# Substitutions in a nanobody against a Streptomyces SH3 domain-containing protein

The target is an SH3 domain-containing protein from Streptomyces, possibly a single domain of it.

Target sequence: MVTFGIVSAMGAAATTAGAAAADRAGVWAVEGHSFTIRAAASTSSAKLTTIGDSRAKVACTHTPCVRNDNGGSYTCWHGGPSDNDWLKVVWGNRSGWVAAACVEGGRI

The site spans strands, loops and a short helical stretch. It mixes nonpolar target residues such as P64, L87 and A100 with charged ones such as R67, D83, E104 and R107.

The binder is a 124-residue nanobody with this starting sequence: QVQLQESGGGLVQAGGSLRLSCATSTHSLSKYNMAWFRQAPGKEREFVAVLRGYSGSTDYANSVKNRFTISRDNAKNTVYLQMNSLKPEDTAVYYCAATRNYFAYREASDYDNWGQGTQVTVSS

Structure prediction before any mutation:
């Protein structure tokens, strides 16, 4: 199966970037835990939502994900990892930030 | 950028074991996805194993699954590849690779830091 001939369905001249053109970076919950999307790269910023289902994928705004390596410090859960780096993600029609050590990530 | 240096390669008989080491220049090893790739003469560089930075989750090429184990020691800033039950087809130069690109996985093009490689030769 697999039909690769569905390019240019929109009537535009399609320039197909390699075999991985649809790859997109994203994050999801570590199994058994949740993570919070926040308005800024800090635990003192507003919570936008909390996600606990590891099957729910959240896209990063960019591939690779935009990082803030010097954001607010966090601890993911009791006994869990602590760090201060954050990833920028899509939330609705806006963006948010997630604590990088508190999520799984990869291609979605 | 992070500098990587492999060691531990050598000649070993089929069925034997080796442990490769990848010393890294970073004190924040958990922020990197780390991988091993290998290249036999006349072939393309191929994926062997990956260890995701923060989660510590791992994945392996089917050809090495259950024989090779990728691991790390954050205190020593070092990544390892334990290779057991070695076969002549495991003969290759082994490369350590690293990236902060959280989406990086099995593709060599996902990695922007590479060691110089260490030769592993498995005789029958």
């Amino acid at each position: 199966m697999v039909t690769f001939g569905i390019v240019s369905a929109m009537g535009a001249a399609a320039t197909t970037a390699g075999a991985a053109a649809a790859d997109r970076a994203g994050v999801w919950a570590v199994e058994g835990h949740s993570f919070t999307i926040r308005a800024a790269a800090s635990t003192s910023s507003a919570k936008l939502t909390t996600i606990g289902d590891s099957r729910a994928k959240v896209a990063c705004t960019h591939t690779p994900c935009v990082r803030n390596d010097n954001g607010g410090s966090y601890t993911c859960w009791h006994g869990g990892p602590s760090d201060n780096d954050w990833l920028k993600v899509v939330w609705g029609n806006r963006s948010g930030w997630v604590a990088a050590a508190c999520v799984e990530g990869g291609r979605i | 950028q992070v500098q990587l240096q492999e060691s531990g390669g050598g000649l070993v008989q089929a069925g034997g074991s080796l442990r490769l080491s990848c010393a890294t220049s970073t004190h924040s090893l958990s922020k990197y996805n780390m991988a091993w790739f290998r290249q036999a003469p006349g072939k393309e560089r191929e994926f062997v194993a990956v260890l995701r930075g923060y989660s510590g989750s791992t994945d392996y090429a089917n050809s090495v699954k259950n024989r090779f184990t990728i691991s790390r020691d954050n205190a020593k800033n070092t990544v390892y590849l334990q290779m057991n039950s070695l076969k002549p087809e495991d003969t290759a130069v082994y490369y350590c690779a690293a990236t902060r690109n959280y989406f990086a996985y099995r593709e060599a093009s996902d990695y922007d830091n590479w060691g110089q490689g260490t030769q592993v030769t498995v005789s029958s």

Numbering is sequential along each chain and follows no antibody scheme. All structures and outcomes here come from computation, with no laboratory measurement behind them. Each variant is built on, and compared with, the best design so far, called the template.

## S30R/S57R/N101D/Y105E

S30R/S57R/N101D/Y105E is a better predicted binder than the starting design and becomes the template. Binder R30 and R57 form salt bridges with target D83 and E104, respectively, where the serines made little or no contact. Binder D101 keeps the asparagine's contact with target P64, and binder E105 grazes target G106 and R107. The new charge pairs plausibly help, though no substitution is tested alone.

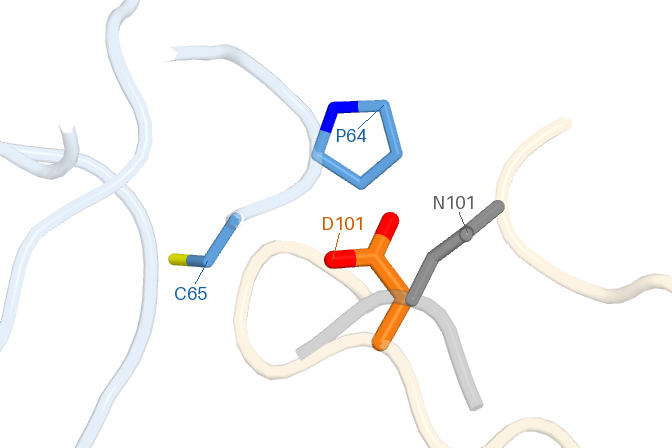
N101D is shown with the old side chain in gray, the new one in orange, and target P64 and C65 in blue. Only one of the repeated predictions is pictured each time, with dashes for its possible hydrogen bonds; only those that persist from model to model count as bonds in the text.

## A104P

A104P comes out behind in the prediction. The CDR3 alanine has no lasting target contact, and proline only brushes target G105 and G106. These contacts do not explain the loss, although proline's restricted backbone may suit this version of the loop poorly.

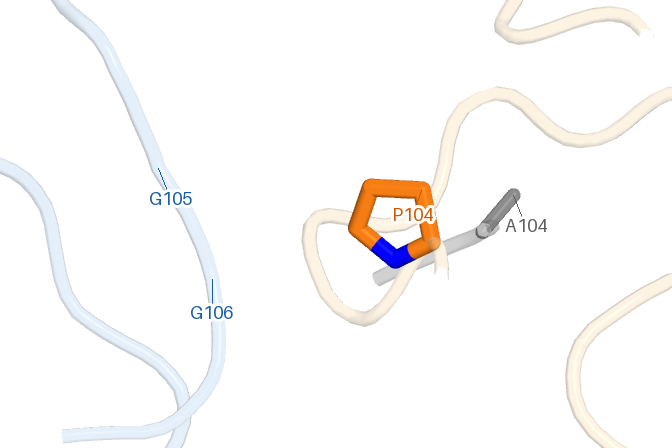
A104P is shown beside target G105 and G106.

## R52Y

R52Y, in CDR2, gives a poorer predicted binder. Arginine hydrogen-bonds to the backbone of target G105, whereas tyrosine finds no stable partner. Binder Y102 also loses a backbone hydrogen bond with target G106, suggesting a looser hold on this strand.

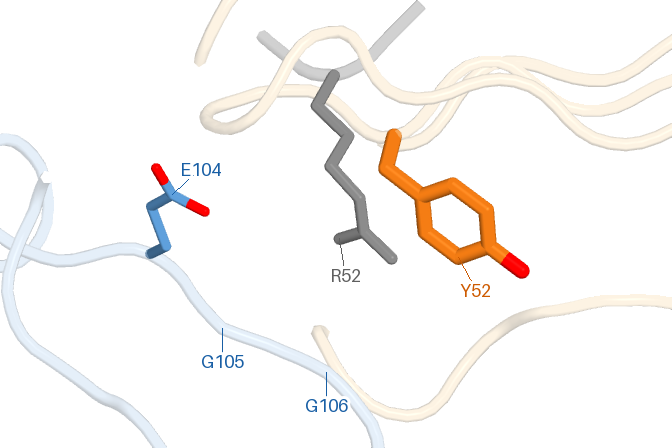
R52Y appears with target E104, G105 and G106.

## L29I/F103G/A104P/A108P

L29I/F103G/A104P/A108P comes out ahead in the prediction and is carried forward. Binder F103 lay against target D23, R24, A25, T63 and R107. Glycine gives up most of that, and binder P104 takes over the contact with target D23 and T63. Binder positions 29 and 108 remain off the interface.

Nearby, binder D101 gains a salt bridge with target R67, and binder Y102 moves its backbone pairing from target G106 to C65. Since A104P alone was unfavorable, context matters. A flexible glycine beside the proline may let CDR3 settle differently, but the credit belongs to the set.

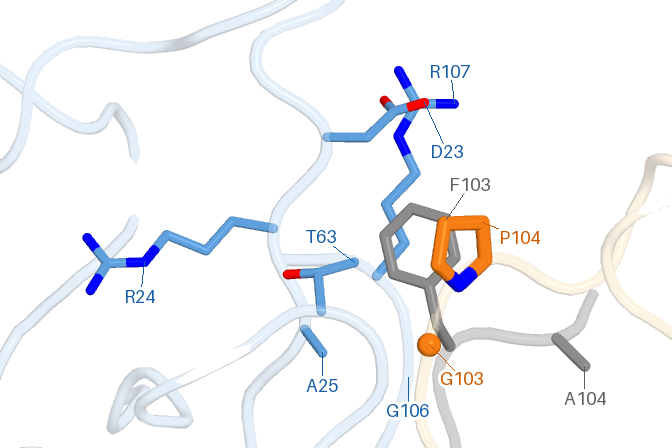
F103G and A104P are shown among target D23, R24, A25, T63, G106 and R107.

## E107R

With E107R, the design is a better predicted binder, and the template takes the substitution. The CDR3 glutamate had no steady partner, while arginine forms a salt bridge with target D23. A long, positive side chain reaching this acidic loop residue is the likely benefit.

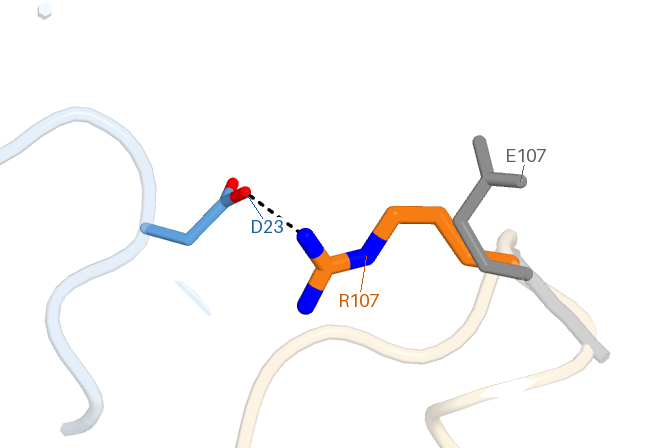
E107R is shown with target D23.

## R52Y on the updated template

R52Y comes out far behind in the prediction on this template. Arginine's hydrogen bond and packing with target G105 disappear, and tyrosine replaces neither. Binder D101 also loses its salt bridge with target R67, and binder Y102 its backbone bond with target C65, so the disturbance appears to spread into CDR3.

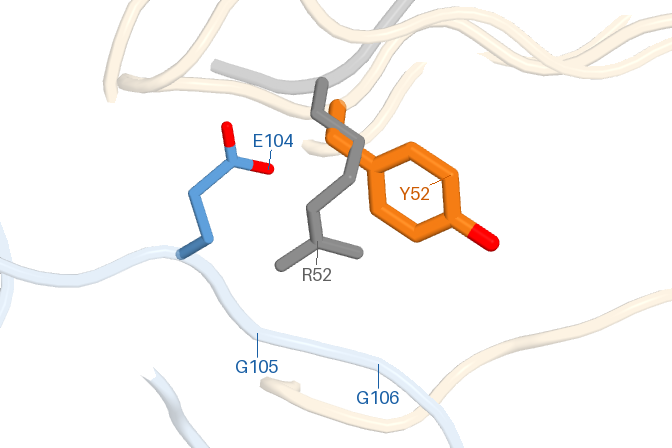
R52Y is drawn alongside target E104, G105 and G106.

## Y54M/R57N/G103Q

Y54M/R57N/G103Q is a much poorer predicted binder, with no reliable placement on the target. In the template, binder Y54 hydrogen-bonds to target D83 and D85 and rests on target A100 and A101, while binder R57 pairs with target E104. Methionine lacks the hydroxyl, asparagine lacks the charge, and glutamine adds bulk at binder G103. Any of these could contribute.

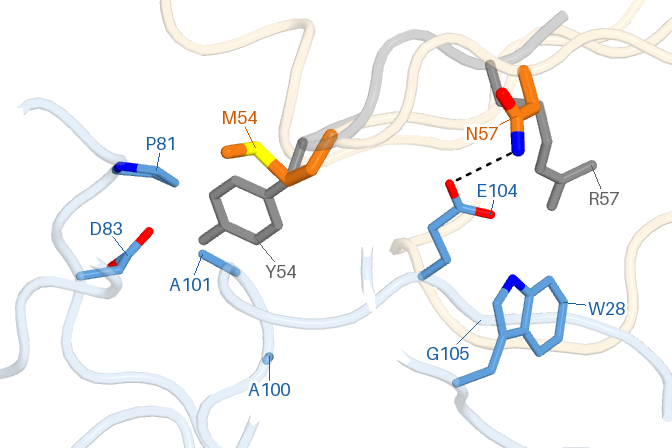
Y54M and R57N are shown with target residues including W28, D83, A100, A101 and E104.

## S55D/R100K/R107M

The prediction puts S55D/R100K/R107M far behind and leaves its position on the target uncertain. Binder S55 hydrogen-bonded to target E104, which aspartate may repel. Binder R100 bridged target D69 and D85, an arrangement lysine's smaller charged group may not reproduce. Methionine cannot keep binder R107's salt bridge with target D23. The individual costs cannot be separated.

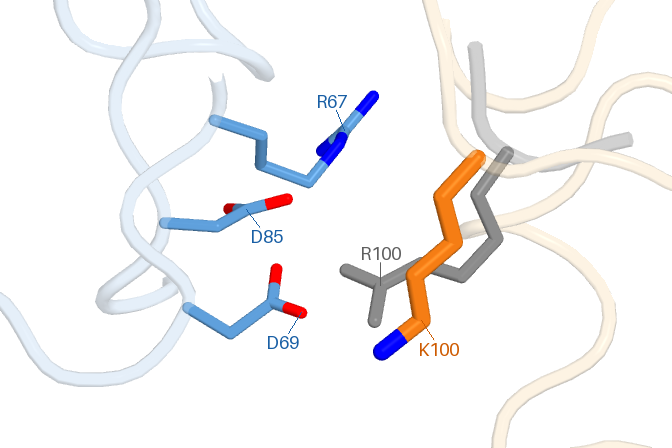
R100K appears with target R67, D69 and D85.

## N33P/G103Y/P104A

N33P/G103Y/P104A yields a far poorer predicted binder. Binder Y103 covers much more surface than glycine and hydrogen-bonds to target D23 and R107, but binder A104 loses most of proline's packing. CDR3 also loses salt bridges with target R67 and D85 and its backbone bond with target C65. The ring may gain contacts at the expense of the loop's fit, though proline at binder position 33, off the interface, could also distort CDR1.

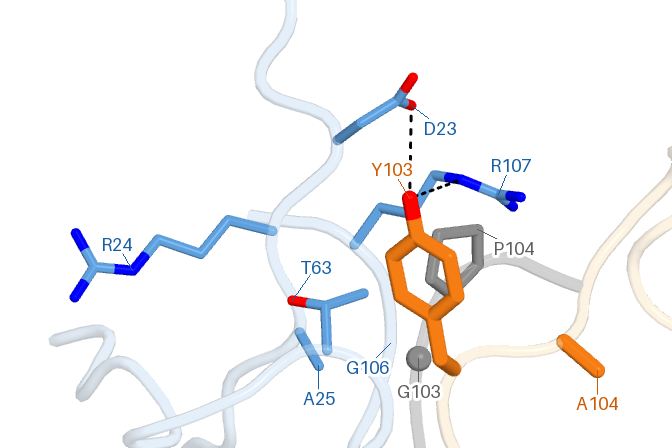
G103Y and P104A are drawn with target D23, R24, A25, T63, G106 and R107.

## Y54D/S55I/Y102I

Y54D/S55I/Y102I falls far behind in the prediction. Binder D54 touches only target A101, giving up tyrosine's hydrogen bonds to target D83 and D85. Binder I55 trades a hydrogen bond with target E104 for packing. Binder I102 keeps the backbone pairing with target C65 but loses target A100, and CDR3's salt bridges with target R67 and D85 vanish. Removing hydroxyls and adding negative charge probably suits this acidic surface badly.

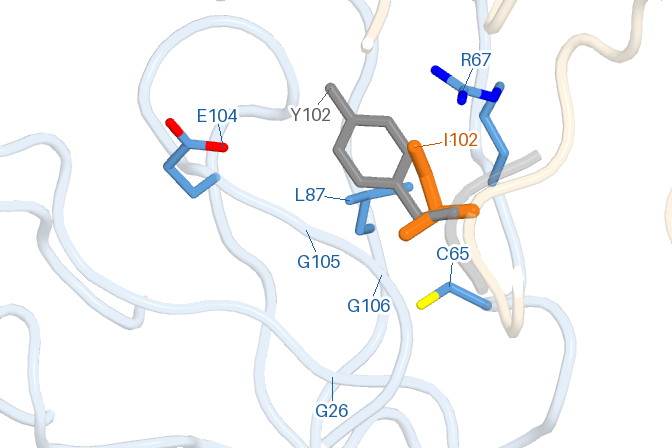
Y102I is shown with target residues including C65, R67, L87 and G105.

## R52D

R52D makes a much poorer predicted binder, for which no dependable complex emerges. Aspartate is short and cannot donate arginine's hydrogen bond to the backbone of target G105. Its charge may also be repelled by neighboring target E104.

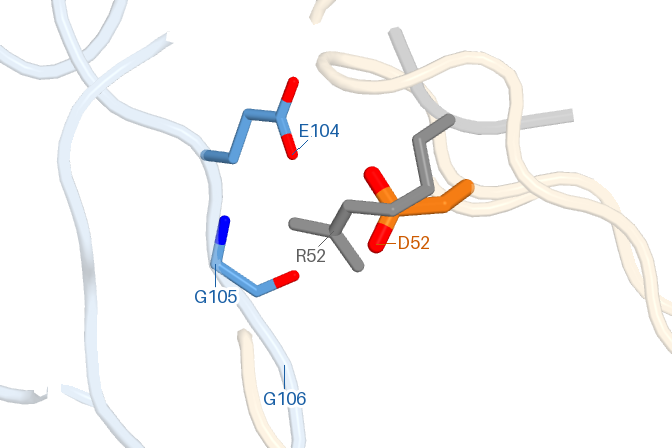
R52D appears beside target E104, G105 and G106.

## Y102F/G103A/P104D/R107D

In the prediction, Y102F/G103A/P104D/R107D comes out far behind. Binder F102 stays against target L87 but loses tyrosine's bonds with target C65 and A100, while binder A103, like glycine, makes only light contact. Binder D104 and D110 gain salt bridges with target R107, yet binder positions 104 and 107 both let go of target D23. The new charge pairs apparently cannot offset the lost anchoring.

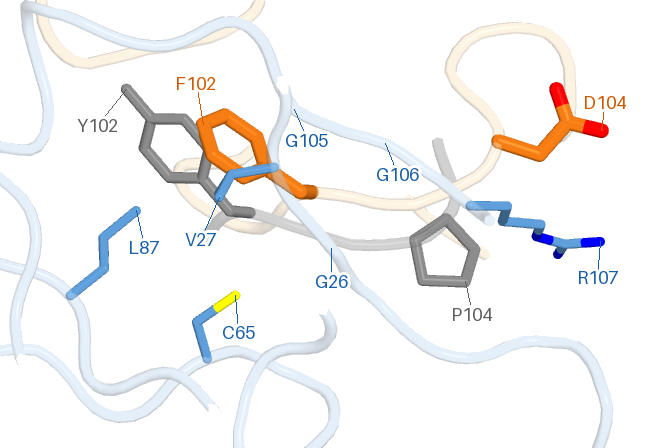
Y102F and P104D are shown with target residues including V27, C65, L87 and R107.

## N33R

N33R is a better predicted binder and becomes the template. The CDR1 asparagine had no lasting target contact, whereas the longer arginine hydrogen-bonds to the backbone of target G105. Glycine leaves its backbone accessible, which probably rewards a donor able to reach it. Binder R52 now only skims that strand.

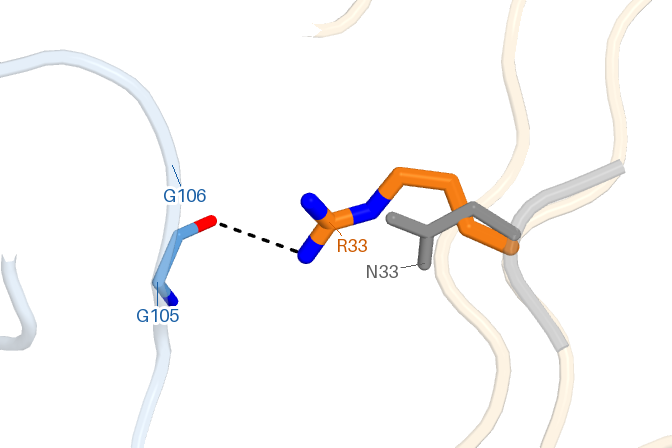
N33R is drawn with target G105 and G106.

## R33N/R52Y/Y54Q/D101E

R33N/R52Y/Y54Q/D101E comes out far behind in the prediction, without a trustworthy binding arrangement. Neither binder position 33 nor 52 retains an arginine to reach target G105. Glutamine removes the ring that lay on target A100 and A101, and glutamate lengthens the side chain paired with target R67. Which change matters most is unresolved.

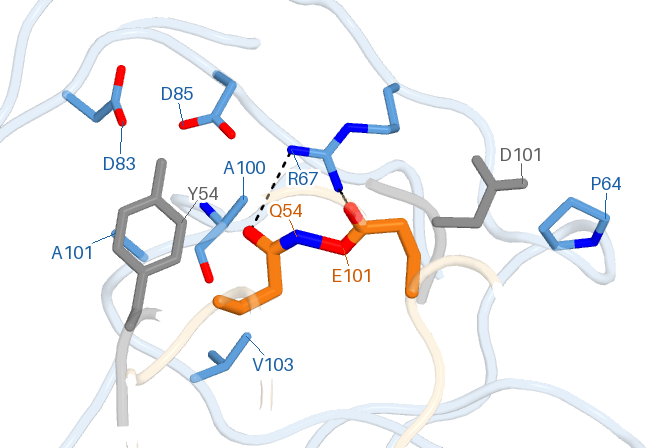
Y54Q and D101E appear with target residues including P64, R67, D83, D85 and A100.

## R52Y/G53A/R106S

R52Y/G53A/R106S comes out ahead in the prediction and is kept. Binder Y52 lies against target G105, which arginine only brushed, while binder positions 53 and 106 remain without target contacts. Binder R57 gains contact with target W28 and a hydrogen bond to the target G105 backbone, as binder R33 loses its own. Binder G103 pairs with the backbone of target R107, and binder Y102 releases target A100.

Tyrosine was unfavorable as a single substitution when binder R52 held a hydrogen bond. It may be tolerated here because that role had already lapsed, or because the accompanying substitutions reshape the loops.

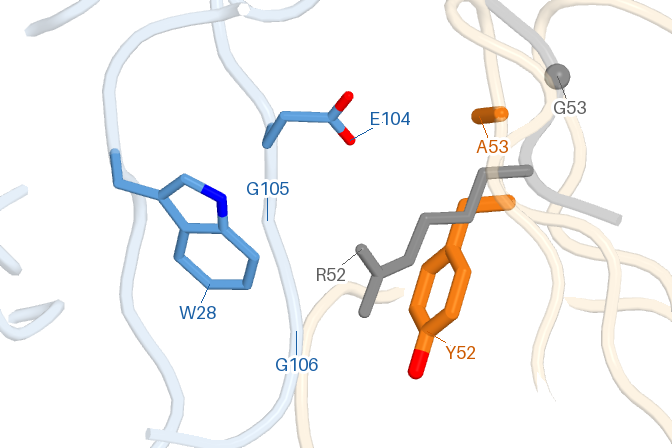
R52Y and G53A are shown with target W28, E104, G105 and G106.

## R33K/G103Y/P104A/E105D

R33K/G103Y/P104A/E105D is a poorer predicted binder. Binder K33 gains a hydrogen bond to the target G105 backbone, and binder D105 preserves glutamate's salt bridge with target R107. Binder Y103 makes broad contact but forfeits glycine's backbone pairing, while binder A104 loses proline's hold on target D23 and T63. Binder Y52 and R57 lose contacts too, so the ring's local gains again seem insufficient.

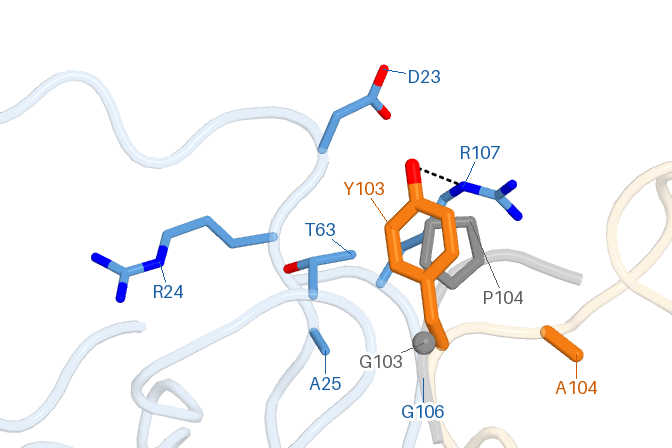
G103Y and P104A appear among target D23, R24, A25, T63, G106 and R107.

## R30N/G103Y/E105T

The prediction places R30N/G103Y/E105T far behind. Binder N30 loses arginine's light contact with target S82 and D83. Binder Y103 sits against target T63 and P64 instead of pairing with the target R107 backbone, and binder T105 cannot keep the salt bridge to that arginine. Releasing target R107 is a plausible cause, though the substitutions are not separated.

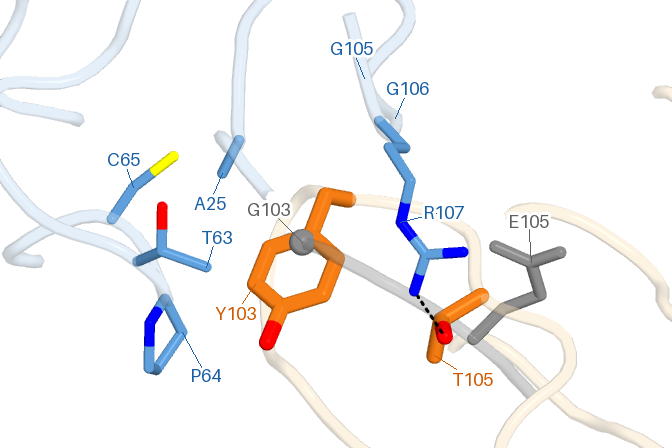
G103Y and E105T are drawn with target residues including T63, P64, G106 and R107.

## The best design and what the target favors

The best design is the template produced by R52Y/G53A/R106S, a far better predicted binder than the start, with a confidently modelled interface. It carries L29I/S30R/N33R/R52Y/G53A/S57R/N101D/F103G/A104P/Y105E/R106S/E107R/A108P.

Final sequence: QVQLQESGGGLVQAGGSLRLSCATSTHSIRKYRMAWFRQAPGKEREFVAVLYAYSGRTDYANSVKNRFTISRDNAKNTVYLQMNSLKPEDTAVYYCAATRDYGPESRPSDYDNWGQGTQVTVSS

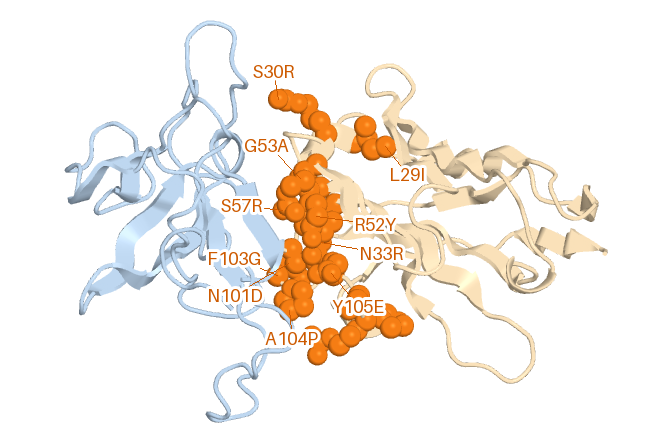
The whole final complex shows the target in pale blue and the binder in pale orange, with side chains that differ from the start as orange spheres.

The predictions favor charges matched to each part of the site. Binder K31 meets target D83, binder R57 meets target E104, and binder R100 meets target D69 and D85. The binder's acidic D101 and E105 pair with target R67 and R107, respectively. Arginines at binder positions 33 and 107 each help when introduced, although their contacts do not persist in the final interface.

The favored designs also keep hydroxyls at binder Y54 and S55 facing target acids, and binder Y102 against target C65 and L87. In CDR3, the predictions prefer glycine followed by proline at binder positions 103 and 104, alongside backbone pairing with target C65 and R107. Most of these preferences are inferred from grouped substitutions.

The predictions disfavor variants that put aspartate at binder positions 52, 54 or 55, or that restore bulk at 103, even when the larger residue touches more of the target. Binder Y52 and P104 depend on context: each comes out behind when introduced alone, and ahead only with suitable changes around it.